Biochemist: What surface does the binder cover? The target is the autoproteolytic subunit of bacterial DNA polymerase V, an error-prone translesion polymerase, and the binder is an 84-residue minibinder.

Target sequence: MSIKETRAVIIGQAAQPDGSPGCPLYLSPVKAGFPSPAEEYVEQALNLHSYAVKNEAATFFLRASGDSMTGAGIFDGDILVVDRSVPADHKRIVIAAIDGELTVKRLLRQNGSVYLAPENPDYPKFDITNREYVHIWGVVTFALHKL

Starting binder: GSYSVRPKMKKYGDNLVPTLLVSVDDGESIQLRQLNAEDELEAYVYSEEEAIRILEAVVKVEKDEELVADFKEAIEIMKANLNQ

Predicted starting complex, target first:
């Protein structure tokens, strides 16, 4: 059986890296089915912290390849939405840079140790507590799947 | 044409993952899985607009022309309905 750790390849960025908007106060003029006099204010309040999801300068799109993350709903061929501005906390699905490759793992912090764990029992988790050459590149926020 | 946007909790292994199923006229479906959602209600409040934003950004970078065409059709239909 071929075992393929889920890897990721950058396919693009949501916004121009240079010349980004000067003010991050862009609140989407979202008129979704919320027609009320307060919808503009509600939209602003909801979008201020949601702008981390809409932070286009820190948002990248990656193509996933492999099957080590299927238990998290990430499948071969998926487009991953990755936000480099989101903190990589315990239990977050992250993109880790290891030996020049971007891989997809769940970050676990346990008893002072740090692990990169697959979401597939056929794959091992890795202790990275003292591995200075492993970098957390960003947090995976969405996976887009075409049926 | 028509579209549908349907929220669903999907189970993968031991994980429950909020999923937005986006369907368009000819029965094609796109699934958007929200991996960082803190609760199901928050995800659904933003789902159509979030899906539009994600799809708009993806079409700028995706090279599969057939997939891009499908995404653009879904975007146009969803935007027209949101602007009503």
């Amino acid at each position: 059986m071929s075992i393929k750790e889920t890897r990721a390849v950058i396919i693009g960025q949501a916004a121009q890296p240079d010349g980004s908007p000067g003010c991050p106060l862009y609140l989407s003029p979202v008129k979704a089915g919320f027609p009320s006099p307060a919808e503009e204010y509600v939209e602003q309040a909801l979008n201020l912290h949601s702008y981390a999801v809409k932070n286009e300068a820190a948002t990248f799109f990656l193509r996933a390849s492999g099957d080590s993350m299927t238990g998290a709903g990430i499948f071969d061929g998926d487009i991953l939405v990755v936000d480099r501005s989101v903190p990589a906390d315990h239990k977050r699905i992250v993109i880790a840079a290891i030996d020049g490759e971007l891989t997809v793992k769940r970050l676990l912090r346990q008893n002072g140790s740090v692990y990169l764990a697959p979401e597939n029992p056929d794959y091992p988790k890795f202790d990275i507590t003292n591995r200075e050459y492993v970098h957390i590149w960003g947090v995976v926020t969405f996976a887009l799947h075409k049926l | 044409g028509s579209y549908s946007v349907r929220p669903k909790m999907k189970k993968y292994g031991d994980n429950l993952v909020p999923t937005l199923l986006v369907s368009v006229d000819d029965g094609e479906s796109i699934q958007l899985r929200q991996l960082n959602a803190e609760d199901e209600l928050e995800a659904y409040v933003y789902s159509e607009e979030e899906a539009i934003r994600i799809l708009e950004a993806v079409v700028k970078v995706e090279k599969d022309e057939e997939l891009v065409a499908d995404f653009k059709e879904a975007i146009e239909i969803m935007k027209a309905n949101l602007n009503q």

Structural biologist: It covers the target's C-terminal strand, roughly V140 to L147, and the surface on either side. The binder's third strand pairs with that strand through backbone hydrogen bonds. On one flank, its second helix lies over target F61 and I79; on the other, its first two strands reach the stretch from target G71 to F75. All the structures and effects we discuss are model predictions, untested by experiment.

Biochemist: Each round makes one change to the working design, the best so far. What comes of N to Q at position 36, in a binder loop?

Structural biologist: It is predicted to be tolerated, with essentially no difference, so the working design keeps N36. Asparagine rests against target R92 and hydrogen-bonds to the backbone of V140. The longer glutamine touches T141 instead, the binder shifts, and its Q31 loses contact with target L147.

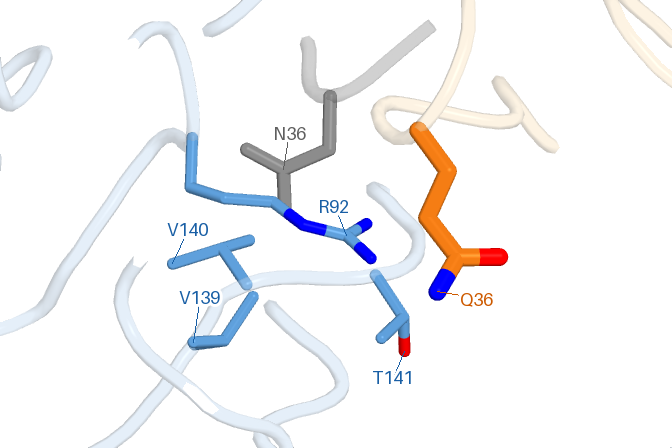
N to Q at position 36 near target R92, V139, V140 and T141, with the old side chain gray, the new one orange and target residues blue. These views use one predicted model apiece and draw its polar contacts as dashes; a bond that most other predictions lack is treated as absent in the text.

Biochemist: And N to F at position 15, on the second strand?

Structural biologist: Computed binding goes down sharply. Binder N15 hydrogen-bonds to target E119 and the backbone of G71, whereas the variant has no reliable placement on the target. A phenyl ring can make neither bond and needs more room, which probably accounts for the loss.

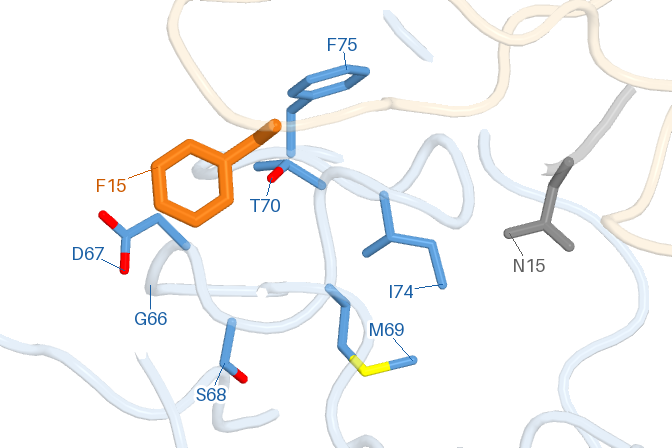
N to F at position 15, overlaid on the earlier pose, near target D67, S68, M69 and T70.

Biochemist: How about Q to I at position 31, on the third strand?

Structural biologist: That underperforms in silico. Binder Q31 pairs its backbone with target H145 and lays its side chain against L147. Isoleucine usually suits strands, yet the model cannot dock this variant with confidence. Perhaps the site prefers glutamine's flexible chain and polar tip.

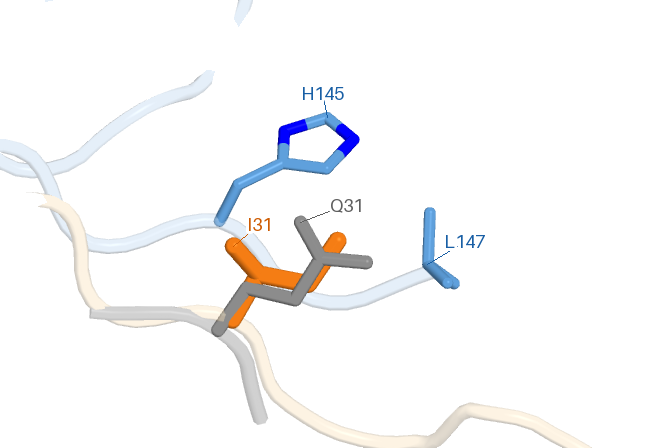
Q to I at position 31, beside target H145 and L147.

Biochemist: On the same strand, what does R to E at position 33 do?

Structural biologist: Predicted binding is weaker. Binder R33 touches target G73, F75 and H145, forms a salt bridge with D78 and pairs its backbone with A143. With glutamate, the arrangement of the complex is uncertain. Putting a negative charge near target D78 is a plausible cause.

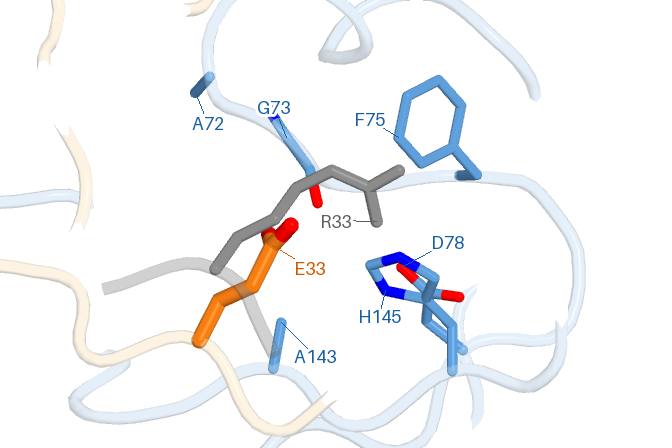
R to E at position 33, among target G73, F75, D78, A143 and H145.

Biochemist: What about its neighbor, L to K at position 32?

Structural biologist: The calculation strongly disfavors it. Binder L32 nestles against target F142 and L144, two nonpolar side chains, and no convincing complex emerges with lysine. Burying a charge there would mean stripping away its water with little in return.

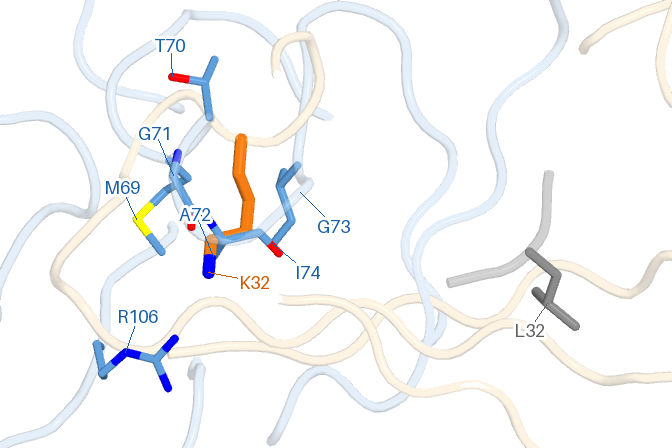
L to K at position 32, superimposed on the earlier pose, near target M69, T70, G71, A72 and R106.

Biochemist: Moving to the second helix, how does V to Y at position 61 fare?

Structural biologist: It is predicted to be damaging. The binder's valine fits against the target's I11, G12 and F61, while the tyrosine variant finds no dependable position. I infer that a large ring crowds a spot suited to a compact side chain.

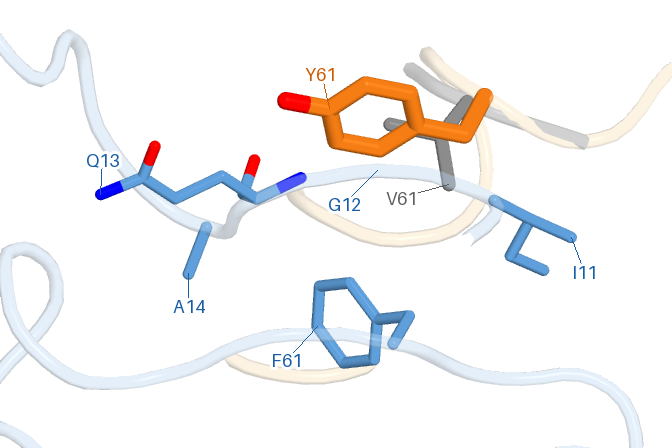
V to Y at binder position 61, overlaid on the earlier pose, with target I11, G12, Q13, A14 and F61.

Biochemist: And L to D at position 35, in the loop after the third strand?

Structural biologist: Predicted binding is far weaker. Binder L35 sits in a largely hydrophobic pocket made by target I74, I93, V140, T141 and F142, with its backbone bonded to T141. The aspartate version cannot be placed reliably. Being shorter and charged, it would probably underfill the pocket and be costly to bury.

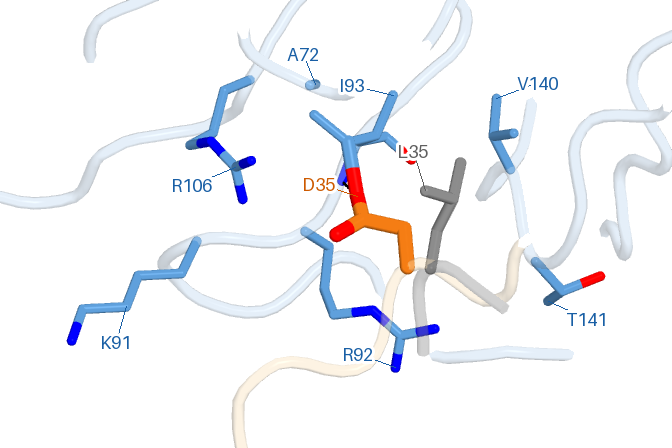
L to D at position 35, near target R92, I93, V140 and T141.

Biochemist: What happens with L to Q at position 32?

Structural biologist: It underperforms badly in silico. Leucine's contacts with target F142 and L144 again give way to an uncertain pose. Glutamine is neutral, so charge alone cannot explain both results here; the patch seems to need a nonpolar partner.

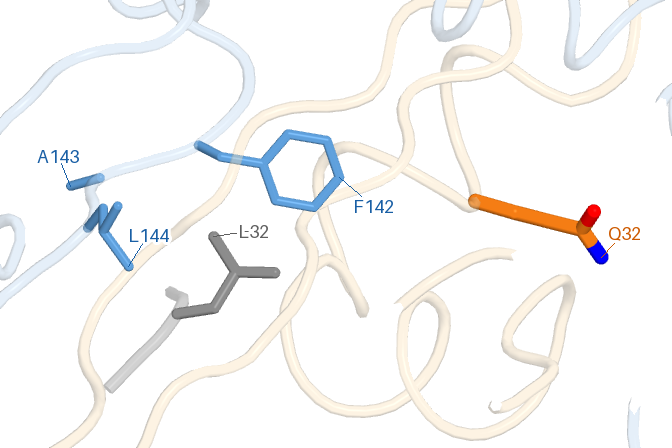
Target F142, A143 and L144 with L to Q at position 32, overlaid on the earlier pose.

Biochemist: And Q to H at position 31?

Structural biologist: Computed binding goes down. The model no longer settles on a complex, so neither the pairing with target H145 nor the contact with L147 can be counted on. Histidine is polar, which suggests that polarity alone is not enough and glutamine's shape matters too.

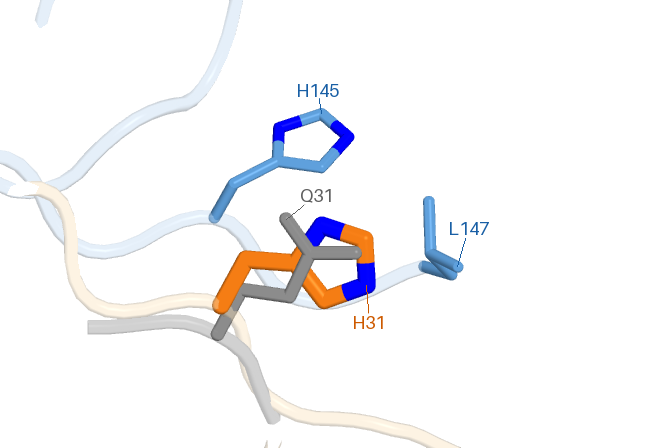
Q to H at position 31, next to target H145 and L147.

Biochemist: What about R to F at position 53, in the second helix?

Structural biologist: This is disfavored by the calculation. Binder R53 has no consistent contact with the target, yet phenylalanine leaves the docking in doubt. The contacts don't explain it, though replacing a charged, helix-friendly residue could affect the binder itself.

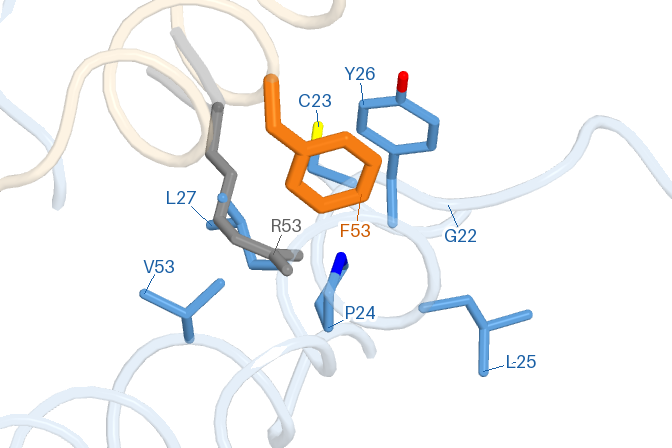
R to F at binder position 53, near target C23, P24, L25 and Y26.

Biochemist: In the third helix, what follows from F to Q at position 71?

Structural biologist: It is predicted to be very damaging. Binder F71 leans on target L144, and the glutamine variant yields no trustworthy pose. Losing a large nonpolar ring may loosen both the interface and the packing of the binder's own helices.

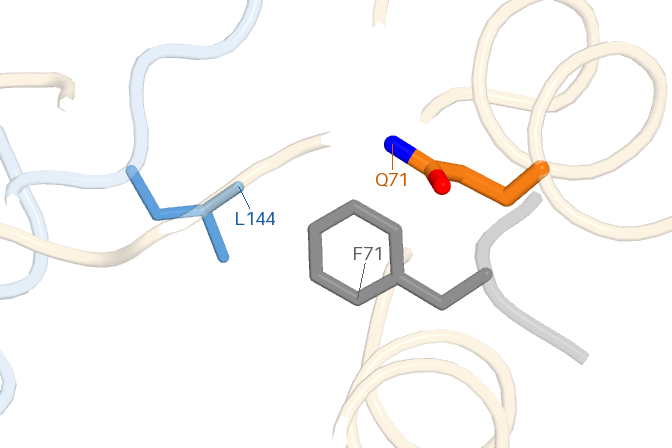
F to Q at binder position 71, superimposed on the earlier pose, with target L144.

Biochemist: How does R to K at position 33 do?

Structural biologist: It outperforms the working design by a wide margin in silico and takes its place. Lysine keeps the backbone pairing with target A143 and the contact with H145, packs against A143, and hydrogen-bonds to the backbone of G73. Arginine's contact with F75 and salt bridge to D78 disappear. Elsewhere, binder I30 meets target K146 and binder Q31 packs against H145, while binder F71 leaves L144. Together with the glutamate result, this suggests that a positive charge suits the site, with the slimmer lysine letting the strands fit better.

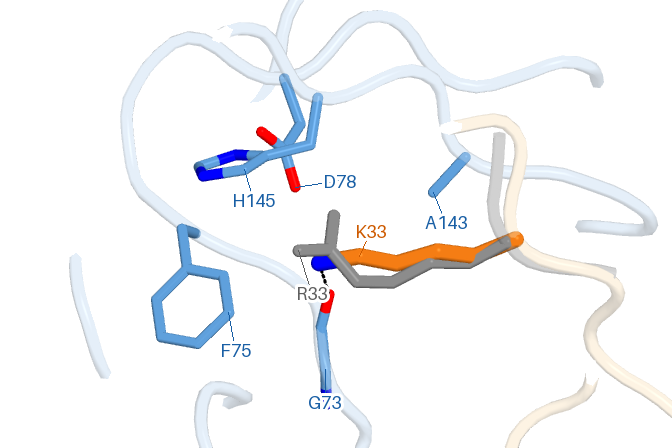
R to K at position 33, among target G73, F75, D78, A143 and H145.

Biochemist: With K33 carried forward, what does N to D at position 36 give?

Structural biologist: Computed binding drops steeply, so N36 stays. In the working design it only grazes target R92. Aspartate uses its backbone to hydrogen-bond with R92 and T141, and also rests against T141. Binder L35 gains target A143 and binder F71 regains L144, but K33 loses its contact with H145. These contacts don't account for the drop. Since neutral glutamine is tolerated in the starting design, the charge may be responsible.

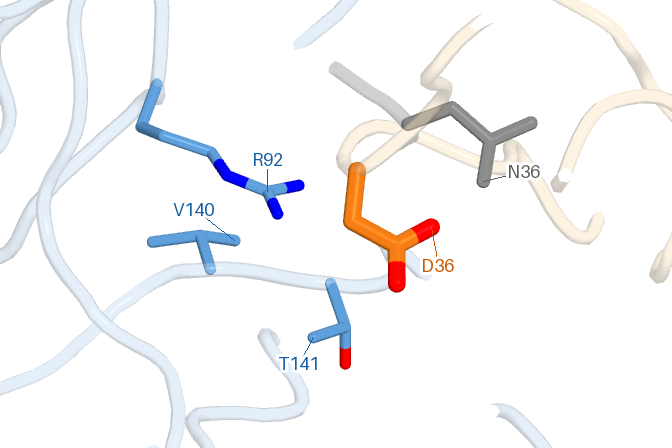
N to D at position 36, with the old binder overlaid on the new pose, near target R92, V140 and T141.

Biochemist: And Y to F at position 12, on the first strand?

Structural biologist: Predicted binding is much weaker. Binder Y12 lies across target G71, A72, G73 and F75, and with phenylalanine the placement becomes unreliable. Only the hydroxyl is removed, so it appears to matter, although no hydrogen bond from it to the target is evident.

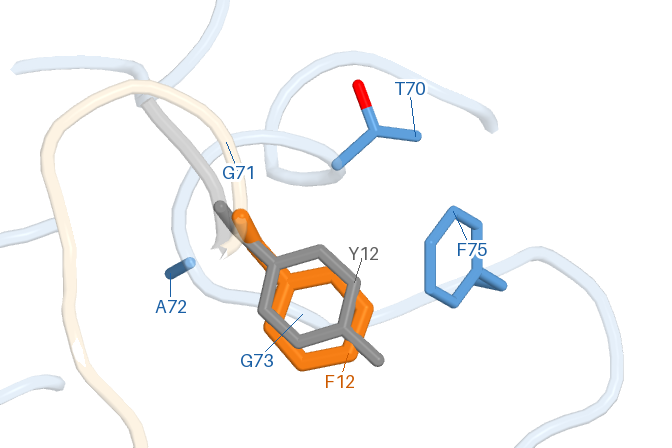
Y to F at position 12, overlaid on the earlier pose, with target T70, G71, A72, G73 and F75.

Biochemist: What about Q to M at position 31?

Structural biologist: The calculation heavily disfavors it. Methionine preserves glutamine's backbone pairing with target H145 and its packing against H145 and L147. Binder K33 even adds packing on target G73 and a salt bridge to D78, though binder I30 loses K146. The contacts offer little explanation. With isoleucine and histidine also disfavored, I infer a preference for glutamine's combination of shape and polarity.

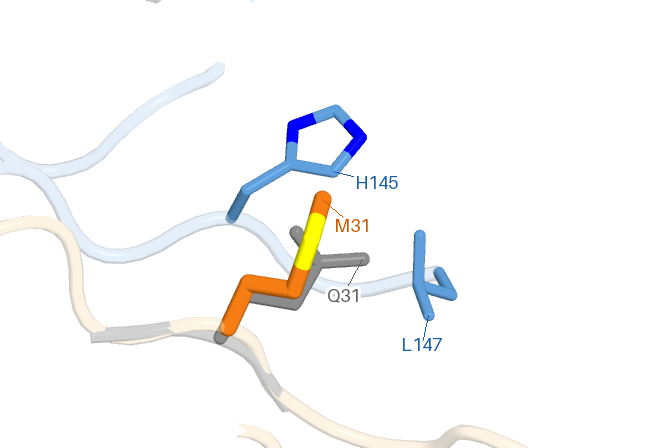
Q to M at position 31, alongside target H145 and L147.

Biochemist: How does Y to D at position 12 turn out?

Structural biologist: Computed binding falls a long way. Tyrosine's contacts with target G71 to G73 and F75 are replaced by no clear binding mode. Aspartate is polar but lacks a ring, and phenylalanine has the ring without the hydroxyl, so the position seems to want both.

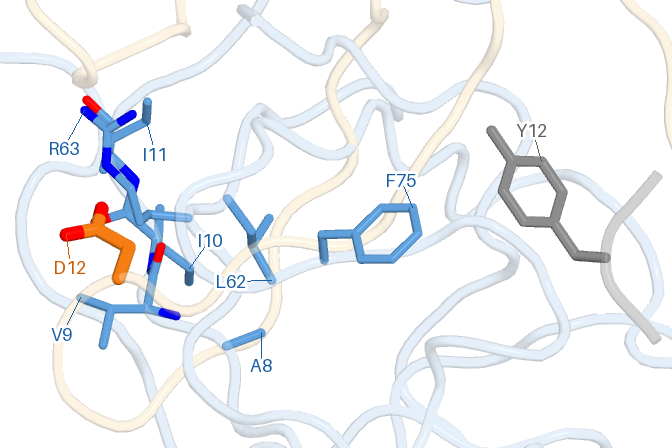
Y to D at position 12, superimposed on the earlier pose, near target V9, I10, I11, R63 and F75.

Biochemist: And Y to F at position 46, in a binder loop?

Structural biologist: That is predicted to be advantageous, and it joins K33 in the working design. Both rings pack against target F142. Elsewhere, binder E40 gains a salt bridge with target R92, while K33 loses its contact with H145. Dropping the hydroxyl may suit this nonpolar neighbor, though the benefit could also come from the new charge pair.

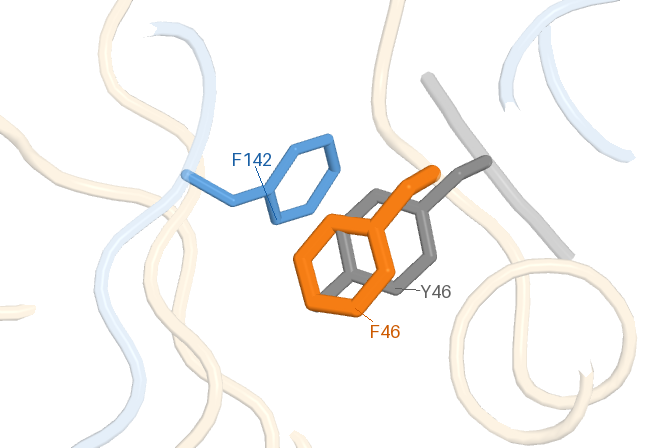
Y to F at position 46, with the old binder overlaid on the new pose, beside target F142.

Biochemist: Which design comes out best overall?

Structural biologist: The one combining R to K at position 33 with Y to F at position 46. Its predicted binding is far stronger than the starting design's, and its interface is modelled with confidence.

Final binder: GSYSVRPKMKKYGDNLVPTLLVSVDDGESIQLKQLNAEDELEAYVFSEEEAIRILEAVVKVEKDEELVADFKEAIEIMKANLNQ

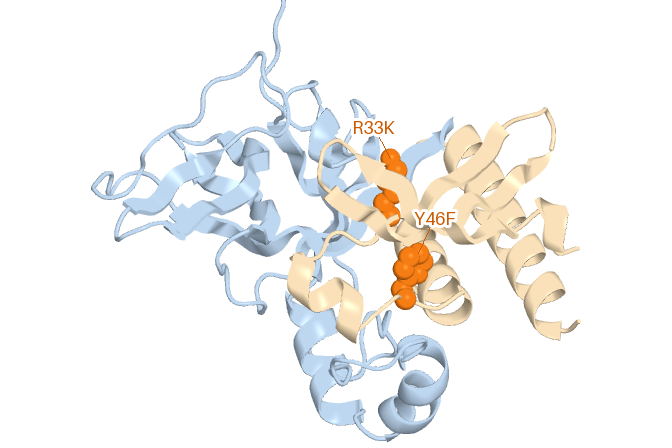
The whole final complex, with the target pale blue, the binder pale orange and the side chains that differ from the start as orange spheres.

Biochemist: So what does this target want from a binder?

Structural biologist: The predictions favor an extension of its sheet, with binder positions 29, 31, 33 and 35 pairing their backbones with target L147, H145, A143 and T141. Nonpolar side chains flank that pairing: binder L35 fills the pocket by target I74 and I93, binder L32 covers L144, and binder F46 meets F142. Binder I54, V58, V61 and F71 extend the cover toward target F61 and I79.

Among the residues tried, the binder's polar positions favor tyrosine at 12, asparagine at 15, glutamine at 31, lysine at 33 and a neutral amide at 36. Binder E28, E38, E40, E62 and D70 also form modelled salt bridges with target K146, K91, R92 and R63, though no round changes those acids.

The predictions argue against polar replacements at binder positions 32, 35 and 71, negative charge at 12, 33 and 36, and aromatic rings at 15, 53 and 61. They also favor judging each hydroxyl by its surroundings: keep it at position 12, and leave it off at position 46, against target F142.